The starting design was a 126-residue nanobody against a BrnT family toxin from Acidobacteriaceae.

Target sequence: MFDWDEANISHIARHDITPEEAEHVLLNDPLELMVQIHGDEERVLHVGATKALRYLVVLTTWREERLRVVTAYEAPRALRLKYIQGQRRQ

Starting nanobody: QVQLQESGGGLVMTGGSLRLSCAVSGRTYSLSRLAWFRQAPGKEREFVSGMNGLSGKTYSADSVKDRFTISRDKTKNTVYLQMNSLKPEDTAVYYCAAVRYFDGFGYGDPNEYDYWGQGTQVTVSS

This is the structural model for those sequences.
Amino acid sequence: MFDWDEANISHIARHDITPEEAEHVLLNDPLELMVQIHGDEERVLHVGATKALRYLVVLTTWREERLRVVTAYEAPRALRLKYIQGQRRQ
Amino acid sequence: QVQLQESGGGLVMTGGSLRLSCAVSGRTYSLSRLAWFRQAPGKEREFVSGMNGLSGKTYSADSVKDRFTISRDKTKNTVYLQMNSLKPEDTAVYYCAAVRYFDGFGYGDPNEYDYWGQGTQVTVSS
Repeated sequence: MFDWDEANISHIARHDITPEEAEHVLLNDPLELMVQIHGDEERVLHVGATKALRYLVVLTTWREERLRVVTAYEAPRALRLKYIQGQRRQ
Repeated sequence: QVQLQESGGGLVMTGGSLRLSCAVSGRTYSLSRLAWFRQAPGKEREFVSGMNGLSGKTYSADSVKDRFTISRDKTKNTVYLQMNSLKPEDTAVYYCAAVRYFDGFGYGDPNEYDYWGQGTQVTVSS
């Protein structure tokens, strides 16, 4: 399912983001924006909200059948607004 | 990369049930959205039911939400559509669709889906 280890847990902790917060964004209808290519892997950028209405960007890659969070950070205002606007179109 | 193959269509009486299957092969773990669409002759392809590939959360069109259920068996890489209380207006070709990432909003736009099966015919007689 999710691919957590000390490296990516500590990396997102630099932004005060927990694995639980990143997972919540990914599991609750995030806006998926783009595919980035980094070396041999595709990365997907997601925008969404935590339970506490923090708006995050969460960047992921697939490691076989496990989803790895590469990084996560507070969403810039433009992406936050795009996500909020998208939720209202449902 | 990803291939979809529907099965389970056929002729059924009004009030009957069918279960459609969609075999999914290739790089299946990265699919963001999975959905069933249908198209009756002379009509636009319309959304029936869909699923978030990661969370498993499901969505259905209002016209079918009390009668049709989408589900997935990841161990068999198969998506199902259970159709109950079938009506003549459910007669259509049913398509399985998928996409690796989704940069739009609702599940109902067929242009958001990159992978399609060939379709399976469902005919509901009076």

Numbering runs sequentially along each chain rather than by an antibody scheme. The binder's CDR1 sat against target Trp62 and Glu32, and its CDR2 lay over target Leu26, Leu27 and Asp29. CDR3 followed the target's Leu31–Val35 strand and reached the C-terminal helix. All structures and outcomes here were predicted by computer, not measured in an assay.

## Round 1: Ser30Pro

Binder Ser30, in CDR1, rested against target Trp62. In the Ser30Pro variant, the predicted hold on the target was much weaker. No reliable pose emerged, but proline's rigid backbone may have distorted the loop.

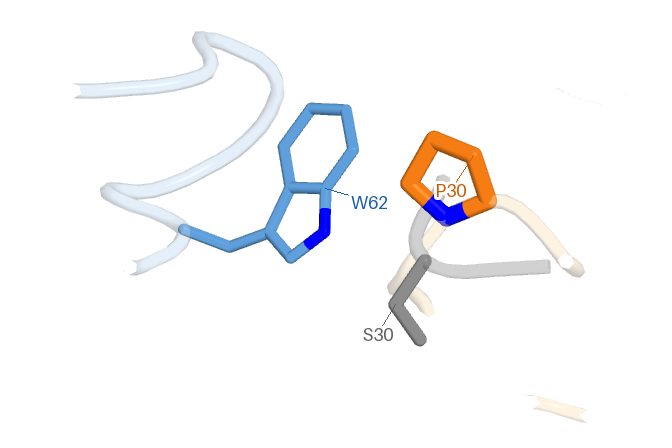
Ser30Pro beside target Trp62, with the old side chain gray, the new one orange and target residues blue. Throughout, dashed lines are the polar contacts of just the one model drawn; the text goes by what most predictions agree on, which may be fewer bonds.

## Round 2: Asp103His

Binder Asp103, in CDR3, only grazed target Glu32. Relative to the starting design, Asp103His strengthened the modelled association and became the current lead. Histidine brushed target Glu32 and Leu33, and binder Tyr29 gained a hydrogen bond to the target's Glu64 backbone. Removing a negative charge beside a glutamate probably helped.

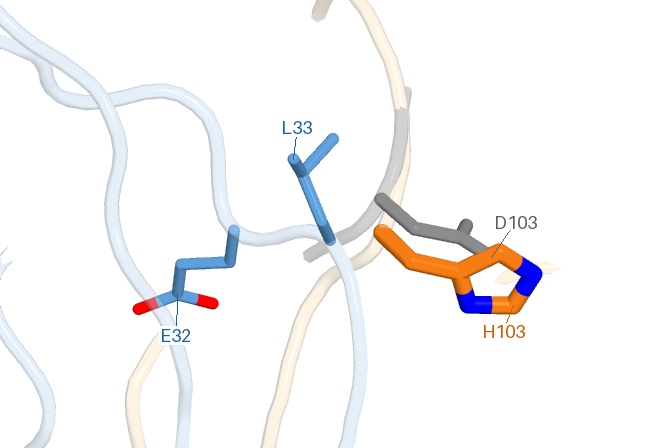
Asp103His with target Glu32 and Leu33.

## Round 3: Arg100Gly

Binder Arg100, in CDR3, formed a salt bridge with target Glu42. Introducing Arg100Gly was predicted to weaken binding, and the lead stayed. Glycine made no lasting target contact, so the likely costs were the lost charge pair and a floppier loop.

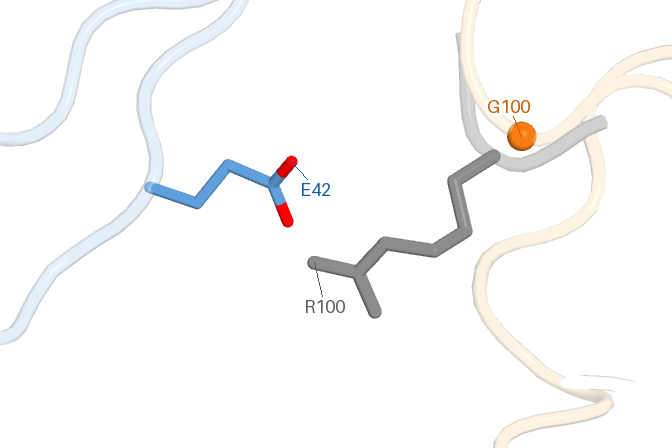
Arg100Gly with target Glu42.

## Round 4: Ser32Ala

Binder Ser32, in CDR1, hydrogen-bonded to target Glu32. With Ser32Ala in place, computed binding was weaker than for the current lead. The variant had no dependable pose, though the missing hydroxyl is a plausible cause.

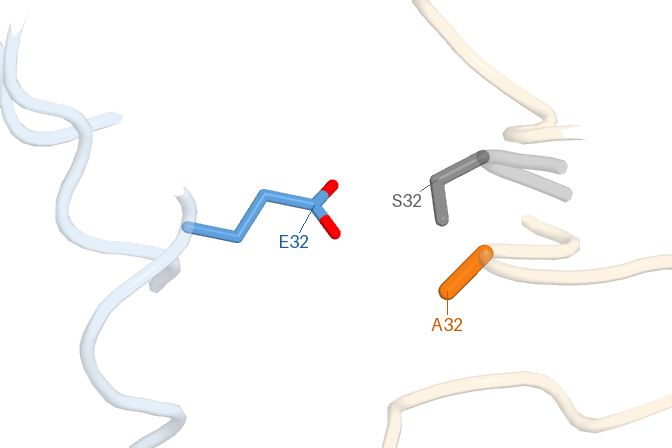
Ser32Ala with target Glu32.

## Round 5: His103Phe

Binder His103 lightly touched target Glu32 and Leu33. Against the current lead, the His103Phe variant was predicted to bind tighter, and it was carried forward. Phenylalanine lay along target Glu32, Leu33, Met34 and Val35. A larger, nonpolar ring apparently suited this mostly hydrophobic stretch of strand.

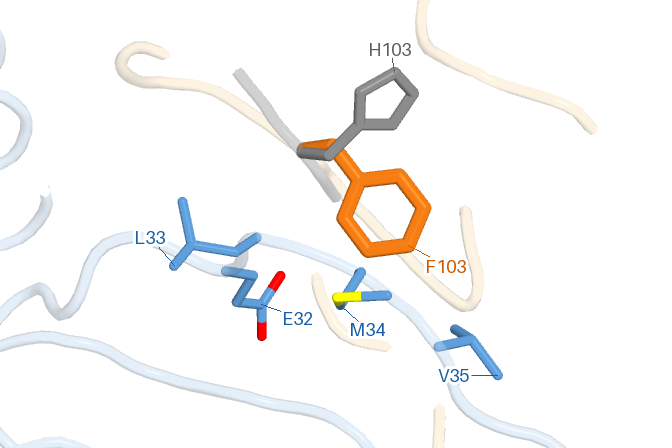
His103Phe with target Glu32, Leu33, Met34 and Val35.

## Round 6: Ser30Asp

Binder Ser30 still leaned on target Trp62. In the Ser30Asp variant, the modelled hold was stronger, making it the current lead. Aspartate kept the Trp62 contact. Elsewhere, binder Phe105 reached target Gln87, while binder Ser32 lost its hydrogen bond to target Glu32. These mixed changes do not clearly explain the gain.

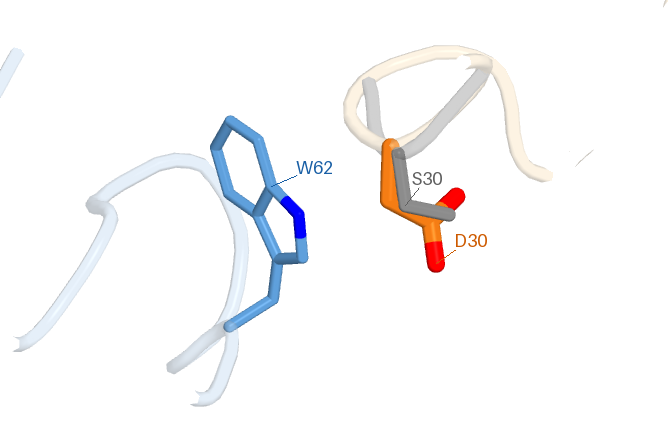
Ser30Asp with target Trp62.

## Round 7: Leu54Met + Tyr101Val

Binder Leu54, in CDR2, nestled among target Leu26, Leu27, Trp62 and Leu67. Binder Tyr101, in CDR3, covered target Val35, Glu42 and Val44 and hydrogen-bonded to Glu42. Relative to the current lead, Leu54Met + Tyr101Val greatly weakened the predicted association, and no trustworthy pose was found. Methionine may have fitted the hydrophobic patch less well, and valine lacks tyrosine's reach and hydroxyl, but the two effects cannot be separated.

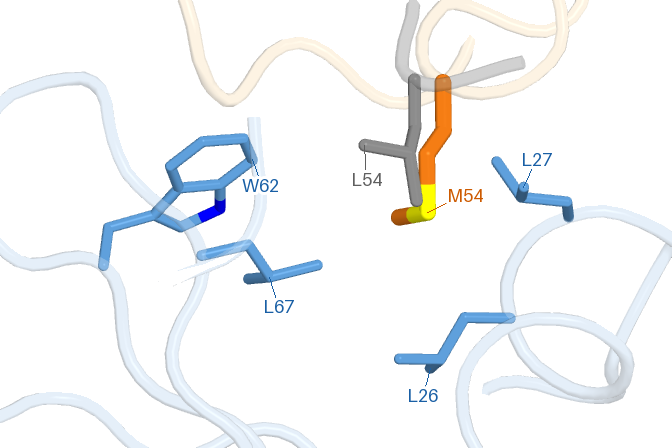
Leu54Met with target Leu26, Leu27, Trp62 and Leu67.

## Round 8: Ser55Asn

Binder Ser55, in CDR2, sat against target Leu27. Introducing Ser55Asn was predicted to weaken binding sharply. Asparagine hydrogen-bonded to the Leu27 backbone, and binder Lys57 traded its hydrogen bond to target Asn28 for a salt bridge with target Asp29. Those contacts look favorable and leave the loss unexplained, although the larger side chain may have crowded the loop.

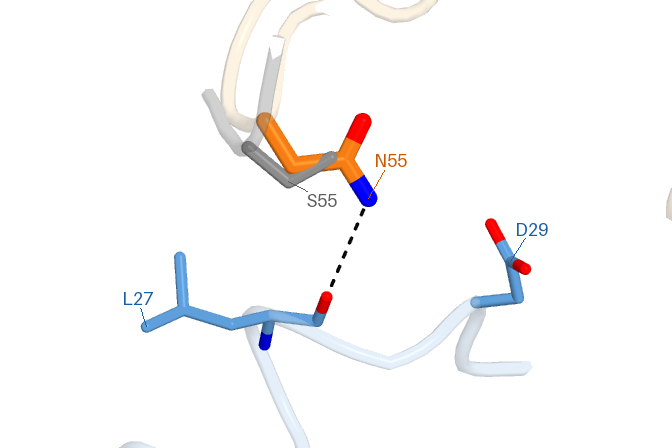
Ser55Asn with target Leu27 and Asp29.

## Round 9: Asp30Trp

Binder Asp30 lay against target Trp62. With Asp30Trp in place, computed binding was weaker than for the current lead. Tryptophan still touched Trp62, and binder Arg100 gained a salt bridge with target Glu42. The extra bulk found no new partner, suggesting that this position had little use for a large ring.

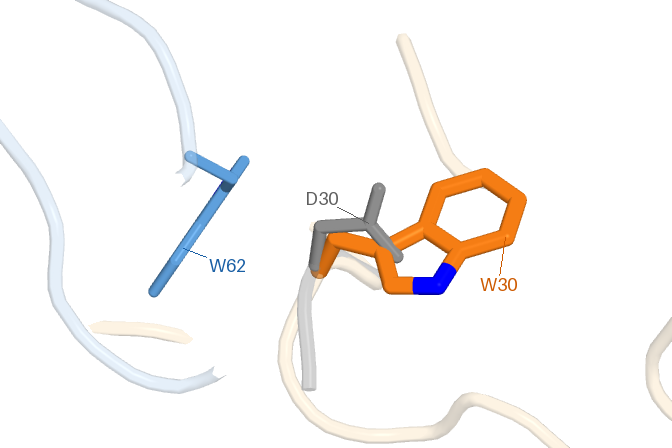
Asp30Trp with target Trp62.

## Round 10: Tyr29His

Binder Tyr29, in CDR1, spanned target Trp62, Glu64 and Glu65. Compared with the current lead, the Tyr29His variant was predicted to bind more weakly. Histidine kept Trp62 and Glu65 but lost Glu64, and binder Gly104 lost its backbone hydrogen bond with target Glu32. The smaller ring probably covered this loop less well.

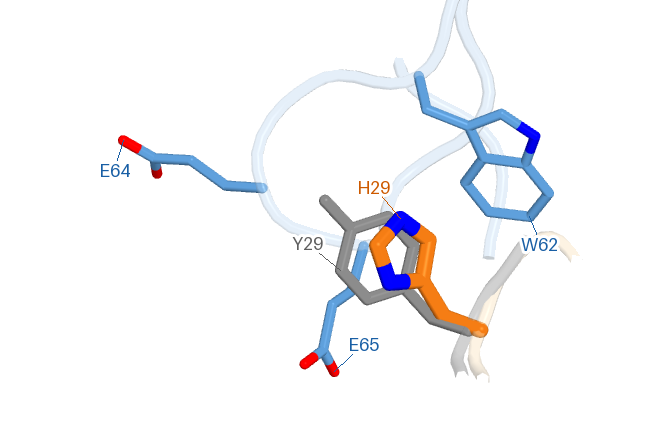
Tyr29His with target Trp62, Glu64 and Glu65.

## Round 11: Gly104Ala + Glu112Leu

In CDR3, binder Gly104 made a backbone-to-backbone hydrogen bond with target Glu32, while binder Glu112 had no persistent target contact. In the Gly104Ala + Glu112Leu variant, the predicted hold was stronger, and both substitutions entered the lead. Ala104 only skimmed target Leu31 and Glu32, and Leu112 remained off the interface. However, binder Ser32 and the backbone of binder Phe102 regained hydrogen bonds to target Glu32. A stiffer loop or less negative charge could have helped, but neither substitution was tested alone.

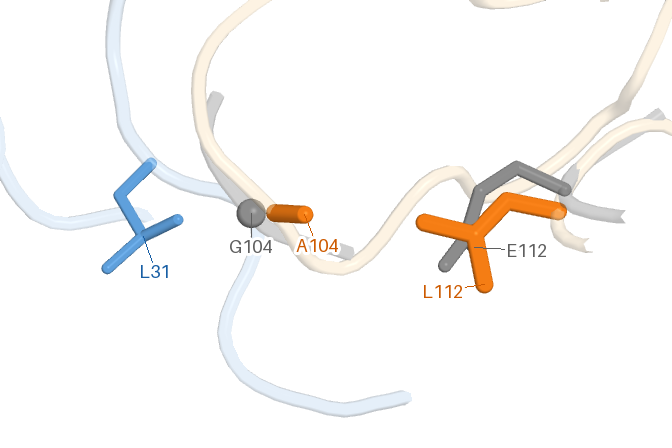
Gly104Ala + Glu112Leu with target Leu31.

## Round 12: Val99Ala

Binder Val99, in CDR3, had no regular contact with the target. Relative to the current lead, Val99Ala left the modelled association about the same and was not kept. Alanine also stayed clear of the target, which may explain the tolerance, although binder Arg33 lost its salt bridge with target Glu32.

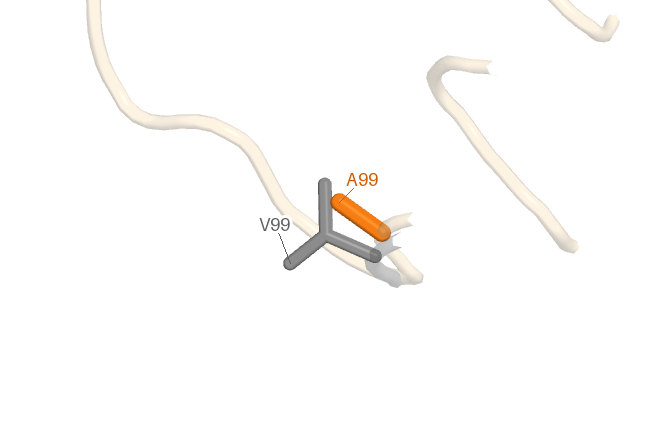
Val99Ala, with no target residue close enough to draw.

## Round 13: Ser32Ala

In the current lead, binder Ser32 was again hydrogen-bonded to target Glu32. Introducing Ser32Ala on this background was predicted to weaken binding. Alanine made only slight contact with Glu32. Together with round 4, this suggested that the hydroxyl was useful beside the target's carboxylate.

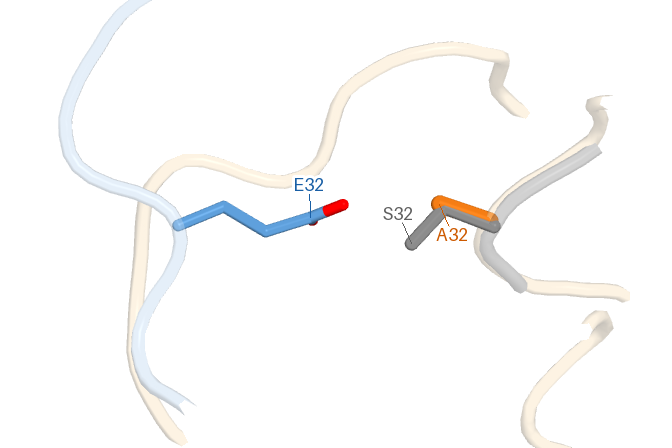
Ser32Ala with target Glu32.

## Round 14: Asp30Ile

Binder Asp30 remained against target Trp62. With Asp30Ile in place, computed binding was far weaker than for the current lead. Isoleucine touched Trp62, binder Tyr29 gained a hydrogen bond to the target's Glu64 backbone, and binder Arg100 paired with target Glu42. Meanwhile, binder Arg33 lost its salt bridge with target Glu32, and binder Leu54 lost contact with Trp62. Since proline and tryptophan also fared poorly, a small polar residue here may best preserve the shape of CDR1.

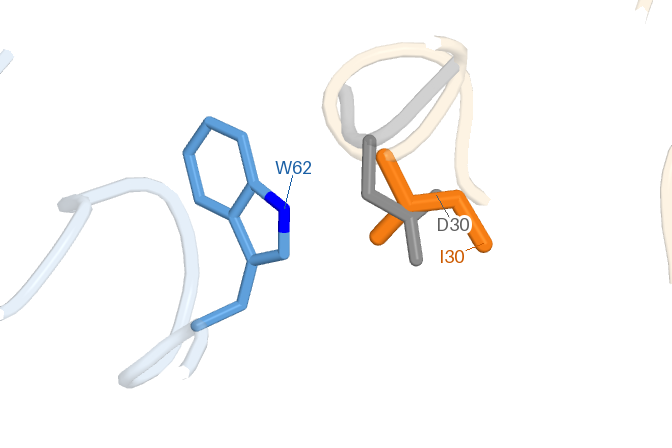
Asp30Ile with target Trp62.

## Round 15: Leu34Met + Val99Ala

Neither binder Leu34, in CDR1, nor binder Val99 consistently touched the target. The Leu34Met + Val99Ala variant and the current lead were predicted to bind about equally, so the lead stayed. Both new side chains also lay away from the target. As Val99Ala alone had changed little, Leu34Met was probably near neutral too.

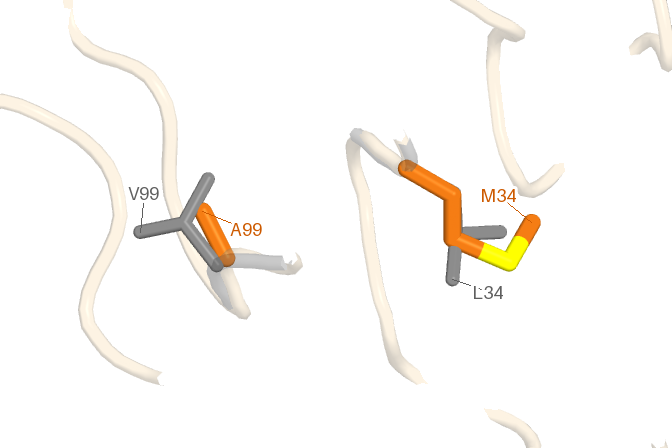
Leu34Met + Val99Ala, with no target residue close enough to draw.

## Round 16: Phe103Tyr

Binder Phe103 lay along target Glu32, Leu33, Met34 and Val35. In the Phe103Tyr variant, the modelled hold was much weaker. Tyrosine touched the same residues, so the contacts alone do not explain the drop. Its hydroxyl may have been crowded, or buried without a hydrogen-bond partner.

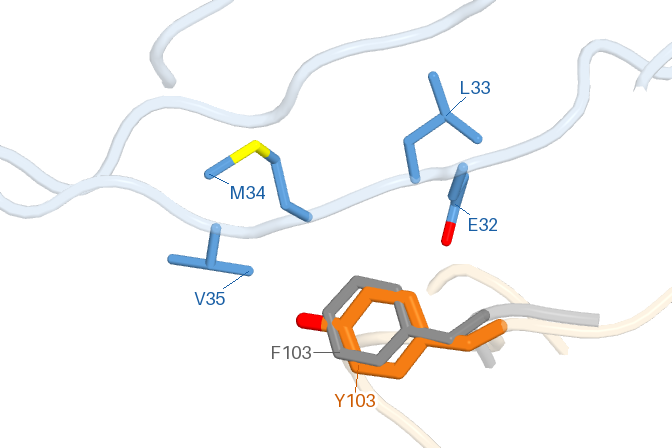
Phe103Tyr with target Glu32, Leu33, Met34 and Val35.

## Round 17: Phe105Thr

Binder Phe105, in CDR3, bridged target Leu31 and the helix residues Tyr83, Gly86 and Gln87. Relative to the current lead, Phe105Thr severely weakened the predicted association. Threonine reached only Gly86, and binder Arg33 lost its salt bridge with target Glu32. The short side chain probably could not fill the space between strand and helix.

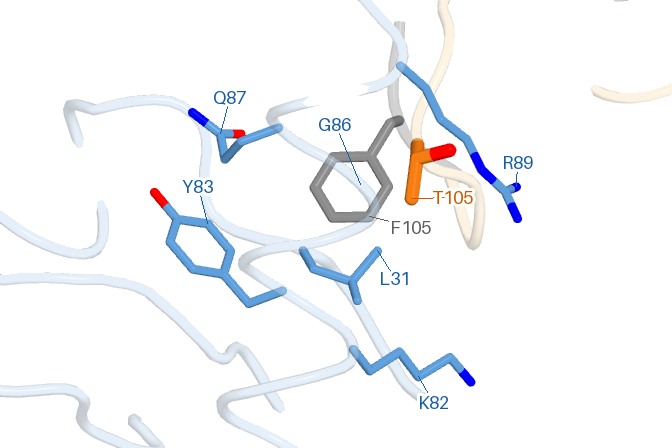
Phe105Thr with target Leu31, Lys82, Tyr83, Gly86, Gln87 and Arg89.

## Round 18: Tyr29Asn

Binder Tyr29 covered target Trp62, Glu64 and Glu65. Introducing Tyr29Asn was predicted to weaken binding greatly. Asparagine hydrogen-bonded to the Glu64 backbone but gave up the ring's packing. With histidine also falling short of tyrosine, broad aromatic coverage seemed to matter more than a polar contact.

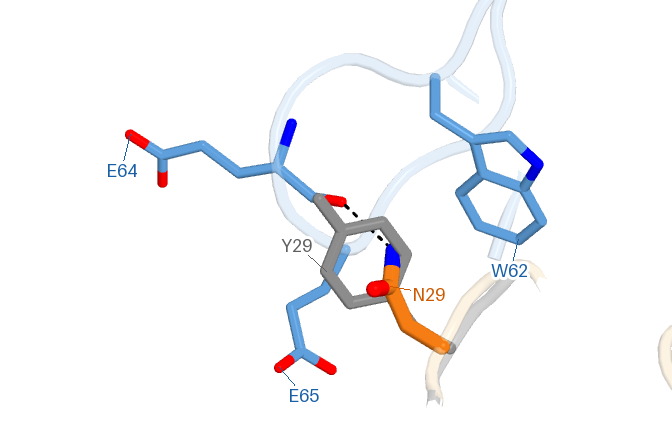
Tyr29Asn with target Trp62, Glu64 and Glu65.

## The final design and what the target favors

The best design was the lead from round 11, which differed from the start by Ser30Asp + Asp103Phe + Gly104Ala + Glu112Leu. It was predicted to bind far better than the start, with a confidently modelled interface.

Final nanobody: QVQLQESGGGLVMTGGSLRLSCAVSGRTYDLSRLAWFRQAPGKEREFVSGMNGLSGKTYSADSVKDRFTISRDKTKNTVYLQMNSLKPEDTAVYYCAAVRYFFAFGYGDPNLYDYWGQGTQVTVSS

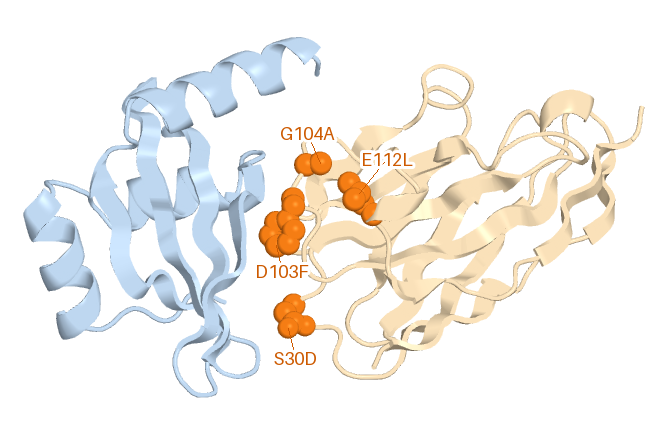
The whole final complex, with the target pale blue, the binder pale orange and side chains that differ from the start as orange spheres.

The predictions favored large aromatic side chains at the binder's main packing sites: Tyr29 over target Trp62, Glu64 and Glu65, Phe103 along the Glu32–Val35 strand, and Phe105 between target Leu31 and the helix. Binder Leu54 and Tyr101 also covered hydrophobic patches and are best retained, though they were only changed together.

Target Glu32 was the polar hub, engaged by binder Ser32, Arg33 and the Phe102 backbone. The models preferred serine to alanine at binder position 32, aspartate among the residues tried at 30, serine to asparagine at 55, and arginine to glycine at 100. Ala104 and Leu112 were favored as a pair, while positions 34 and 99 tolerated the modest changes tried.

The predictions argued against smaller residues at binder positions 29 and 105, proline or bulky hydrophobic residues at 30, and a negative charge or a tyrosine hydroxyl at 103. On this target, they generally favored well-fitted packing over an added hydrogen bond or salt bridge.